Reading the interface of a minibinder for a Rieske protein

The starting design is a 78-residue minibinder that rests two helices against a Rieske domain-containing protein from unclassified Flavobacteriales. Every structure here, and every verdict on whether a swap helps or harms binding, is computed rather than measured.

The target sequence: MKKYLFIIILLFILGCKKDDNSNIPFVHVNIFMQTTDPQFIGLNAVNSWIYLAGGSRGIIVYKVSNDQFRAFDRHCTFQPQNTCALVSMETNNISGLDACCGSRFLVTDGSVLNGPAVLPLREYNTSFDGATLHIFN

The starting binder sequence: QNYYYLPEQGDPEKARKSLRKDFFEMLENNPDISKEEFLERAKVYGEGLPIGQYNPELYQELLAMADKVFDEWQAQQQ

Co-folded model of the target and the binder:
């Protein structure tokens, strides 16, 4: 019984990994940013963010800690064919709003805060060496 | 599409028409929204567009447009 419980917990953890089976179009992303460049001064503080061009409808880059960034597609997962299905940062600097449907997402991890959306934001891979941020899929 | 604008992003008439359409769609999807909340959502939406790069005065026009769209939409509901 305890062996099956440990195996079930491990499989459950592996099954909780996000994948890219989202309902928005696939777009190739391969972006390199010099985070020391003055144009990216808006990413210097933890909990700061910027918009980037790229992905399906733009990207939000969010600094979650001193050495970690996360990057999400701005394409809302509810009715993604809608031309205004676009996630924009709210003034609290932590949630994103699709103004057309009213869905909100926590931008620190892409999860849904409120519907009608039920799928999280598409996340891009990030790699950071202390100077260069690489955003890719 | 290129960030909700046609490929000719220097076409302010098409950009205004697209924004106006988006504001009506917001109201159709949220029929009980107050004017104050709608204008706040319109501000969030507009600040998320690359408007300042192509039309630095469009932000003030955008809020005035949203205000007008709300009144027009509300009149259509009567």
């Amino acid at each position: 019984m305890k062996k099956y419980l440990f195996i079930i917990i491990l499989l459950f953890i592996l099954g909780c990994k996000k994948d890219d089976n989202s309902n928005i179009p696939f777009v190739h992303v391969n972006i390199f940013m010099q985070t020391t460049d003055p144009q990216f001064i808006g990413l210097n503080a933890v909990n700061s963010w910027i918009y980037l061009a790229g992905g399906s409808r733009g990207i939000i880059v969010y600094k979650v800690s001193n050495d970690q960034f996360r990057a999400f597609d701005r394409h809302c997962t509810f009715q993604p064919q809608n031309t205004c299905a676009l996630v924009s940062m709210e003034t609290n600097n932590i949630s994103g709003l699709d103004a057309c449907c009213g869905s909100r997402f926590l931008v620190t991890d892409g999860s849904v805060l409120n519907g009608p959306a039920v799928l999280p934001l598409r996340e891009y891979n990030t790699s950071f060496d202390g100077a260069t941020l690489h955003i890719f899929n | 599409q290129n960030y909700y604008y046609l490929p000719e992003q220097g076409d302010p008439e098409k950009a205004r028409k697209s924004l106006r359409k988006d504001f009506f769609e917001m109201l159709e999807n949220n029929p009980d929204i107050s004017k104050e909340e709608f204008l706040e959502r319109a501000k969030v939406y507009g600040e998320g567009l690359p408007i300042g790069q192509y039309n630095p005065e469009l932000y003030q026009e955008l809020l005035a447009m949203a205000d007008k769209v709300f009144d027009e939409w509300q009149a259509q509901q009567q």

On the binder's first helix, Asp22 and Glu25 lie against target Cys84, and Met26 covers target Ala99 and Cys100. In the following loop, Asn30 hydrogen-bonds to the backbone of that same Cys100. On the second helix, Arg41 meets target Leu97 and Ala99, Val44 meets target Ser88 and Leu97, and Tyr45 spans target Cys84, Leu86 and Ala99. The backbone of binder Gly48 hydrogen-bonds to target Arg74. All swaps are in the binder, each made on the best design so far.

What happens if we swap Glu37 to Leu, where the second helix just brushes target Arg104? The variant scores far below the start. The binder sits differently, with Leu37 against target Thr83. Perhaps the acid helped orient it through a loose attraction to the arginine.

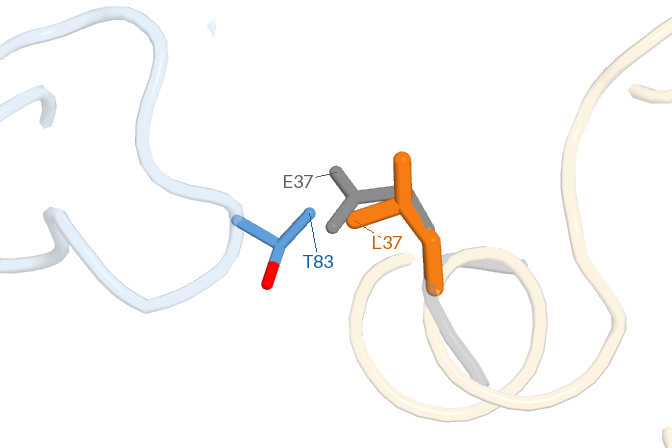
Glu37 to Leu beside target Thr83, with the old side chain gray, the new one orange and the target blue. These views use one predicted model apiece and draw its polar contacts as dashes; the description keeps to bonds found in a majority of the models.

Can Asn29 go to Gln, Glu37 to Pro and Arg41 to Ala together? Asn29 grazes target Asn82 and Cys100, Glu37 grazes target Arg104, and Arg41 lies on target Leu97 and Ala99. This step is expected to reduce affinity greatly, and no reliable placement emerges. Proline may disturb the helix while alanine gives up packing, but their effects cannot be separated.

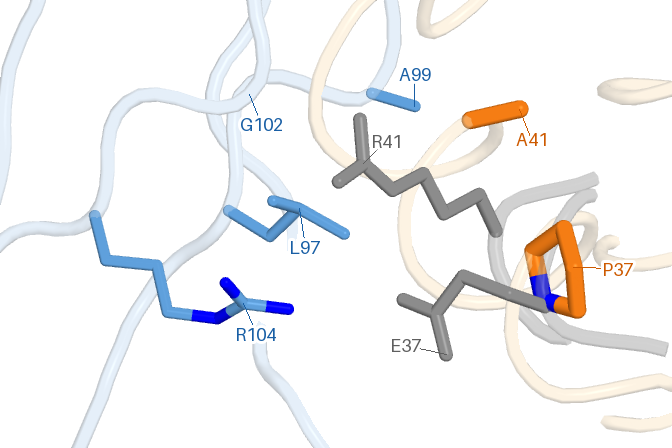
Arg41 to Ala and Glu37 to Pro, with target Leu97, Ala99 and Arg104.

What about Tyr45 to Lys, replacing the ring across target Cys84, Leu86 and Ala99? The result is inferior by the score. Lysine only skims target Cys84, Ser88, Ala99 and Cys100, and binder Glu25 leaves Cys84. A flexible, charged chain probably covers this largely nonpolar patch less well than a ring.

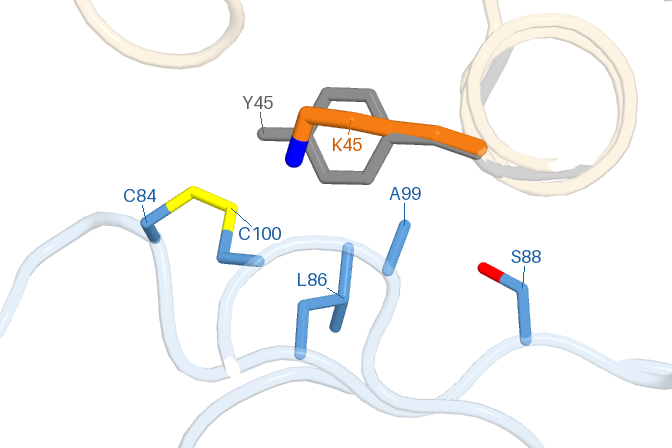
Tyr45 to Lys among target Cys84, Leu86, Ser88, Ala99 and Cys100.

Would Arg41 to Leu suit its nonpolar partners, target Leu97 and Ala99? It scores far below the start, and the binder cannot be placed with confidence. Arginine may offer something leucine lacks: a long stem for packing, with a charged tip that can stay in water.

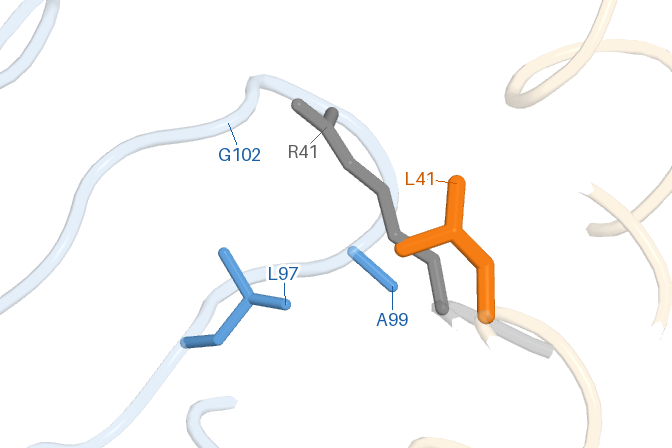
Arg41 to Leu near target Leu97, Ala99 and Gly102.

How does Gly48 to Gln fare, given that the bond to target Arg74 uses only backbone? Predicted affinity falls sharply, with no dependable arrangement of the pair. A side chain may crowd the close approach that this bond needs.

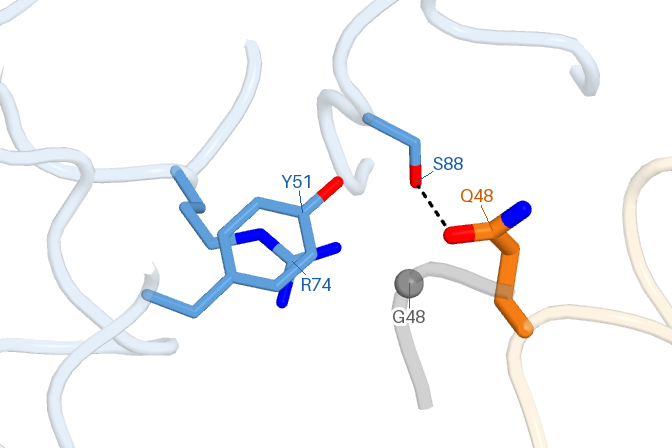
Gly48 to Gln with target Tyr51, Arg74 and Ser88.

On the first helix, what follows from Lys21 to Ala, Glu25 to Asp and Met26 to Gln? Lys21 brushes target Thr83, Glu25 rests on target Cys84, and Met26 covers target Ala99 and Cys100. The combination is much inferior by the score, and its position is uncertain. Putting a polar amide on methionine's nonpolar patch is one possible cause among the three swaps.

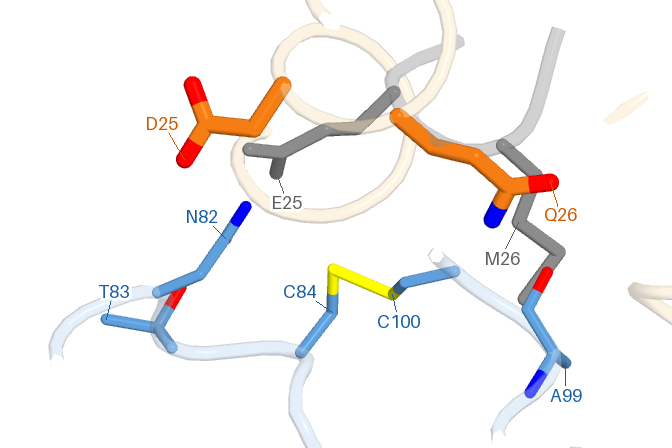
Met26 to Gln and Glu25 to Asp, near target Cys84, Ala99 and Cys100.

And Gly48 to Pro, putting a compact ring where the backbone bonds to target Arg74? This scores far below the start. The binder shifts, Pro48 finds no lasting partner, binder Asp22 leaves target Cys84, and binder Tyr45 leaves target Cys84 and Leu86. Proline's bulk and rigidity probably distort this end of the helix.

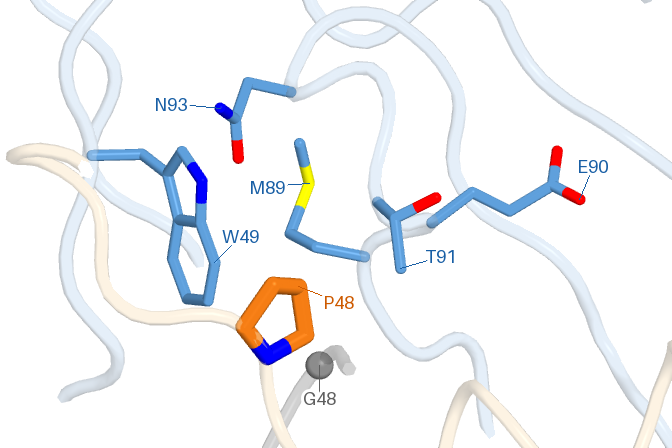
Gly48 to Pro with target Trp49, Met89, Glu90 and Thr91.

What if Tyr4 to Thr and Val44 to Leu accompany Gly48 to Asp? Tyr4 is a loop residue with no regular target partner, Val44 meets target Ser88 and Leu97, and Gly48 bonds to target Arg74. A large loss of affinity is expected, and no convincing complex forms. Aspartate might seem a match for arginine, but losing glycine could again be the trouble, though no swap is isolated here.

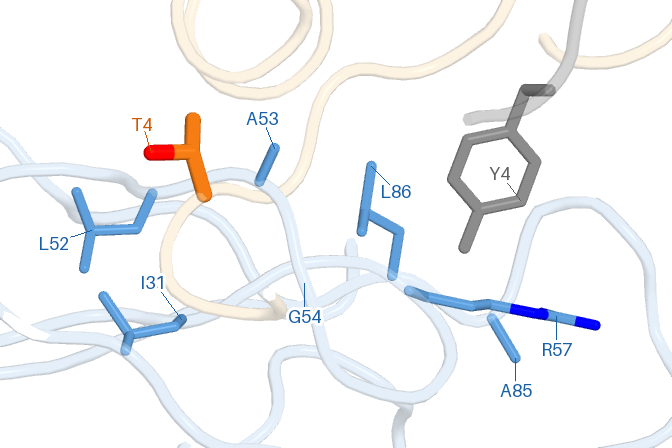
Tyr4 to Thr with target Leu52, Ala53, Arg57 and Leu86.

Can the nonpolar side chains be reshuffled by Tyr4 to Met, Met26 to Tyr and Tyr45 to Ile? Tyr4 has no steady contact, while Met26 and Tyr45 between them cover target Cys84, Leu86, Ala99 and Cys100. The variant scores far below the start and has no trustworthy placement. Shape may matter here as well as oiliness, since a pliable chain becomes a ring and a ring becomes a short branch.

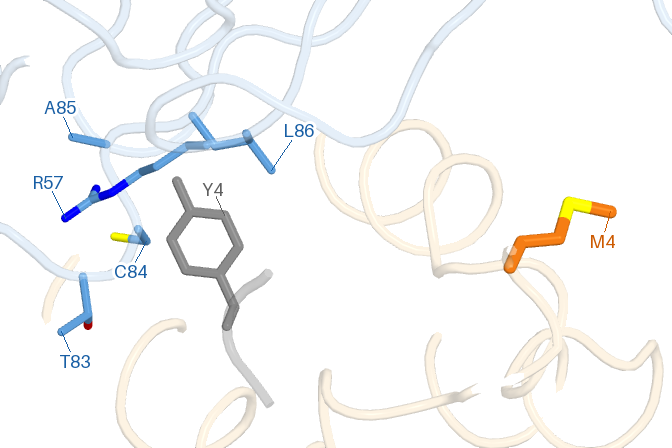
Tyr4 to Met with target Arg57, Cys84 and Leu86.

How much does Leu49 to Val matter, at a loop position that only grazes target Leu86? It is inferior by the score. Valine grazes the same residue, so the contacts do not explain the difference.

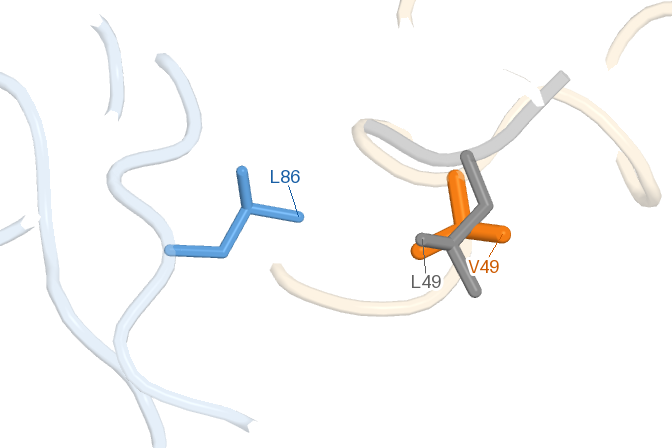
Leu49 to Val beside target Leu86.

What do Tyr4 to Phe, Arg41 to Ala and Glu47 to Arg do together? Tyr4 lacks a steady partner, Arg41 lies on target Leu97 and Ala99, and Glu47, on the second helix, brushes target Tyr51. The step is expected to reduce affinity. Phe4 stays unengaged, Ala41 hardly reaches the arginine's partners, and Arg47 skims target Tyr51, Met89 and Thr91. Those light touches may not repay the lost packing.

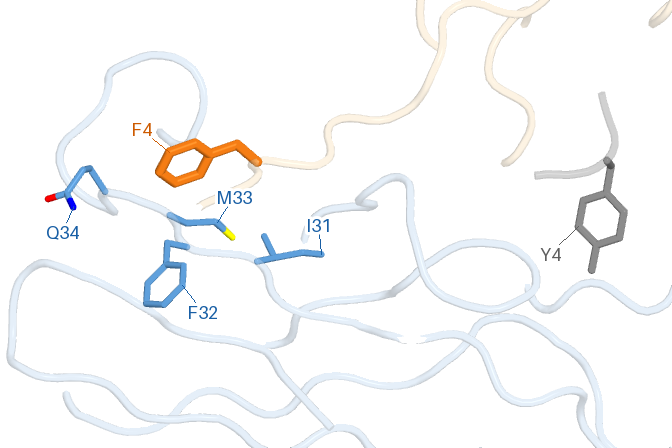
Tyr4 to Phe with target Ile31, Phe32, Met33 and Gln34.

How about the conservative set Tyr4 to Phe, Met26 to Leu and Val44 to Leu? Tyr4 holds nothing steadily, Met26 covers target Ala99 and Cys100, and Val44 meets target Ser88 and Leu97. This scores far below the start. Phe4 now lies on target Gln39, Phe40 and Ile50, Leu26 keeps methionine's partners, and Leu44 keeps only target Leu97. Binder Asp22 and Glu25 gain hydrogen bonds to target Thr83, but binder Arg41 loses target Leu97 and binder Tyr45 loses target Ala99. The seating of the second helix may outweigh the new contacts.

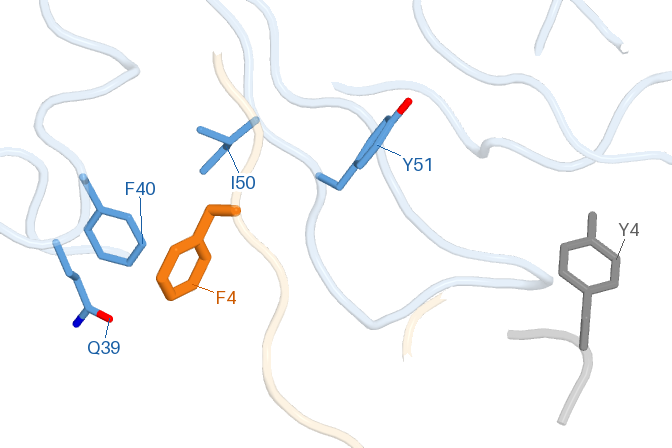
Tyr4 to Phe with target Gln39, Phe40, Ile50 and Tyr51.

What comes of Glu40 to Leu, at a second-helix position with no lasting target contact? The score ranks it below the start. Leu40 settles on target Arg57 and Thr83, with the binder in a different orientation. An added nonpolar patch may encourage a competing, poorer fit.

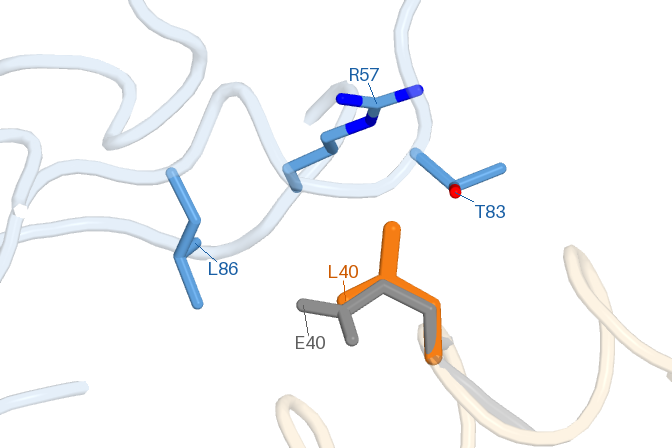
Glu40 to Leu with target Arg57, Thr83 and Leu86.

And Leu19 to Phe, on the first helix and likewise without a steady target partner? It scores above the start and is carried forward as the best design so far. Phe19 makes no steady contact either, and the binder loses the contacts of Glu25 with target Cys84, Asn30 with target Cys100, and Arg41 with target Ala99. These losses do not explain the gain. The larger ring might improve the binder's own packing.

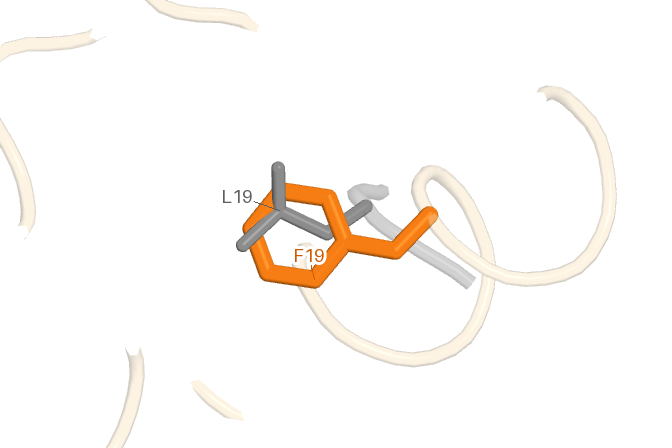
Leu19 to Phe, with no target residue near enough to draw.

With Phe19 in place, what of Leu6 to Tyr, Asp22 to Asn and Phe38 to Tyr? Asp22 rests on target Cys84, while Leu6 in the opening loop and Phe38 on the second helix have no regular target partners. This step is expected to enhance affinity, and all three swaps join the best design so far. Asn22 meets both target Cys84 and Cys100, binder Glu25 also reaches Cys100, and neither new tyrosine engages the target steadily. A neutral amide may sit more comfortably by the cysteines than an acid, but the credit belongs to the set.

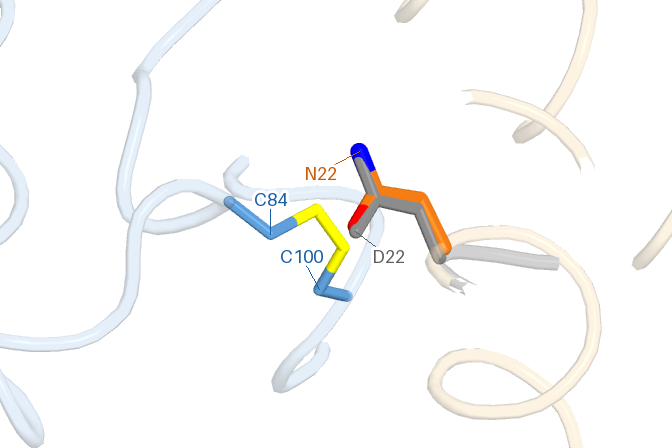
Asp22 to Asn beside target Cys84 and Cys100.

How does this design take Glu37 to Tyr, at the light contact with target Arg104? It is far inferior by the score to the best design so far, and its placement is unresolved. Like leucine and proline before it, tyrosine removes a negative charge near the arginine, which may be the shared cost.

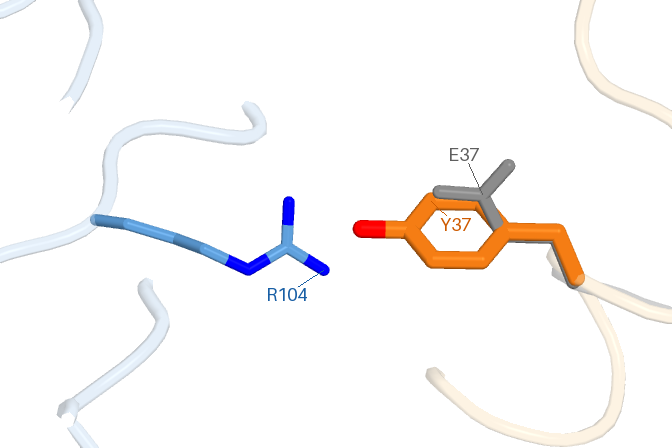
Glu37 to Tyr beside target Arg104.

What if we swap Phe19 to Leu and Asn22 to Asp, and add Phe70 to Tyr on the fourth helix? Of these, only Asn22 steadily touches the target, at Cys84 and Cys100. The variant scores far below the best design so far. Asp22 keeps only Cys84, binder Glu25 leaves target Cys100, and binder Leu49 gives way to Tyr45 on target Leu86. Hydrogen bonds appear from binder Lys21 to target Thr83 and from binder Asn30 to the target's Cys100 backbone. The result fits a benefit from Phe19 or Asn22, although Tyr70 could also be responsible.

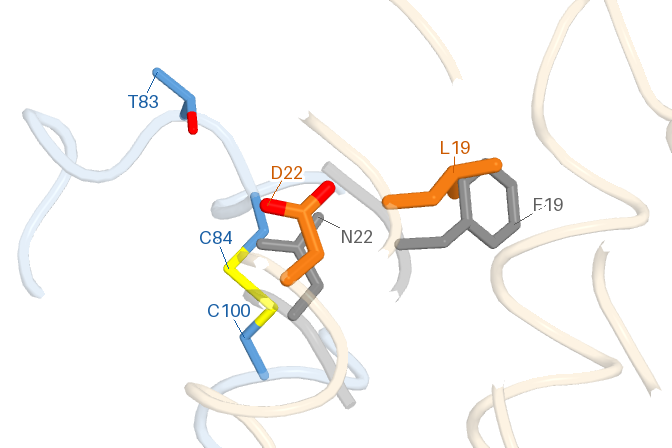
Asn22 to Asp and Phe19 to Leu, with target Thr83, Cys84 and Cys100.

Would Gly48 to Val, a small nonpolar side chain, suit the site bonded to target Arg74? It is expected to reduce affinity greatly. Val48 lies on target Tyr51 and Ser88 in place of that bond, and the binder shifts. Binder Glu25, Asn30 and Arg41 gain hydrogen bonds to target Thr83, Cys100 and Ala99 respectively, but binder Asn22 and Glu25 come off Cys100, and Glu25 loses its bond to target Asn82. Making room for a side chain seems to unsettle even the other helix.

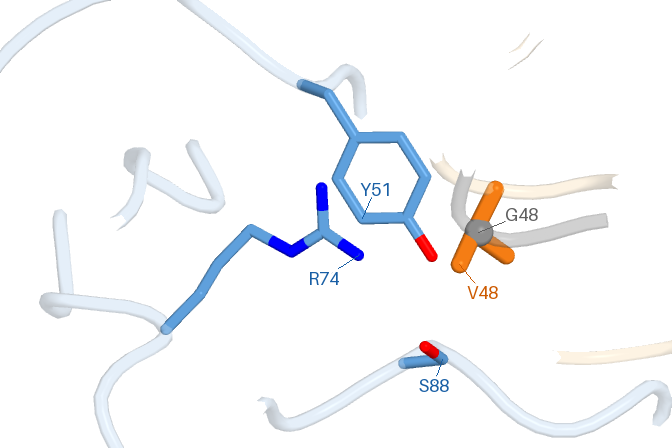
Gly48 to Val with target Tyr51, Arg74 and Ser88.

The best design overall carries Leu6 to Tyr, Leu19 to Phe, Asp22 to Asn and Phe38 to Tyr. It scores above the start, and its interface is predicted with confidence.

Its sequence: QNYYYYPEQGDPEKARKSFRKNFFEMLENNPDISKEEYLERAKVYGEGLPIGQYNPELYQELLAMADKVFDEWQAQQQ

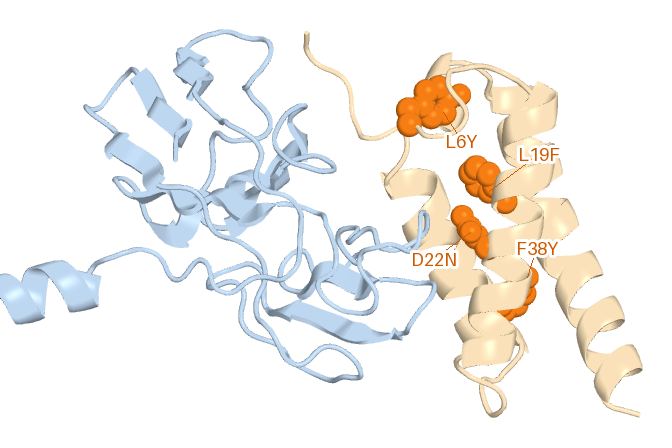
The final complex, with the target pale blue, the binder pale orange and the side chains that differ from the start as orange spheres.

So what does this target want? The predictions favor a first helix fitted around target Cys84 and Cys100. Neutral Asn22 touches both, and flexible, nonpolar Met26 covers target Ala99 and Cys100. Beside them, polar Glu25 and Asn29 hydrogen-bond to target Asn82 and the Cys100 backbone respectively. Phenylalanine is preferred to leucine at binder position 19, despite having no steady target contact.

On the second helix, the predictions favor long Arg41 on target Leu97, even with the like charge of target Arg104 nearby, compact Val44 on target Ser88 and Leu97, and aromatic Tyr45 on target Cys84. The clearest preference is for glycine at binder position 48, with its backbone bonded to target Arg74. The binder's loops complete the modelled interface, with Leu49 on target Leu86, Tyr4 on target Tyr51, and Tyr5 on target Arg57 and Leu86.

In the binder, the predictions argue against replacing Gly48, giving up the acids at 37 and 40 for nonpolar or aromatic groups, shortening Arg41 or Leu49, and putting lysine at 45. They also counsel against prizing new contacts for their own sake, since several variants gain them and still score below the design they came from.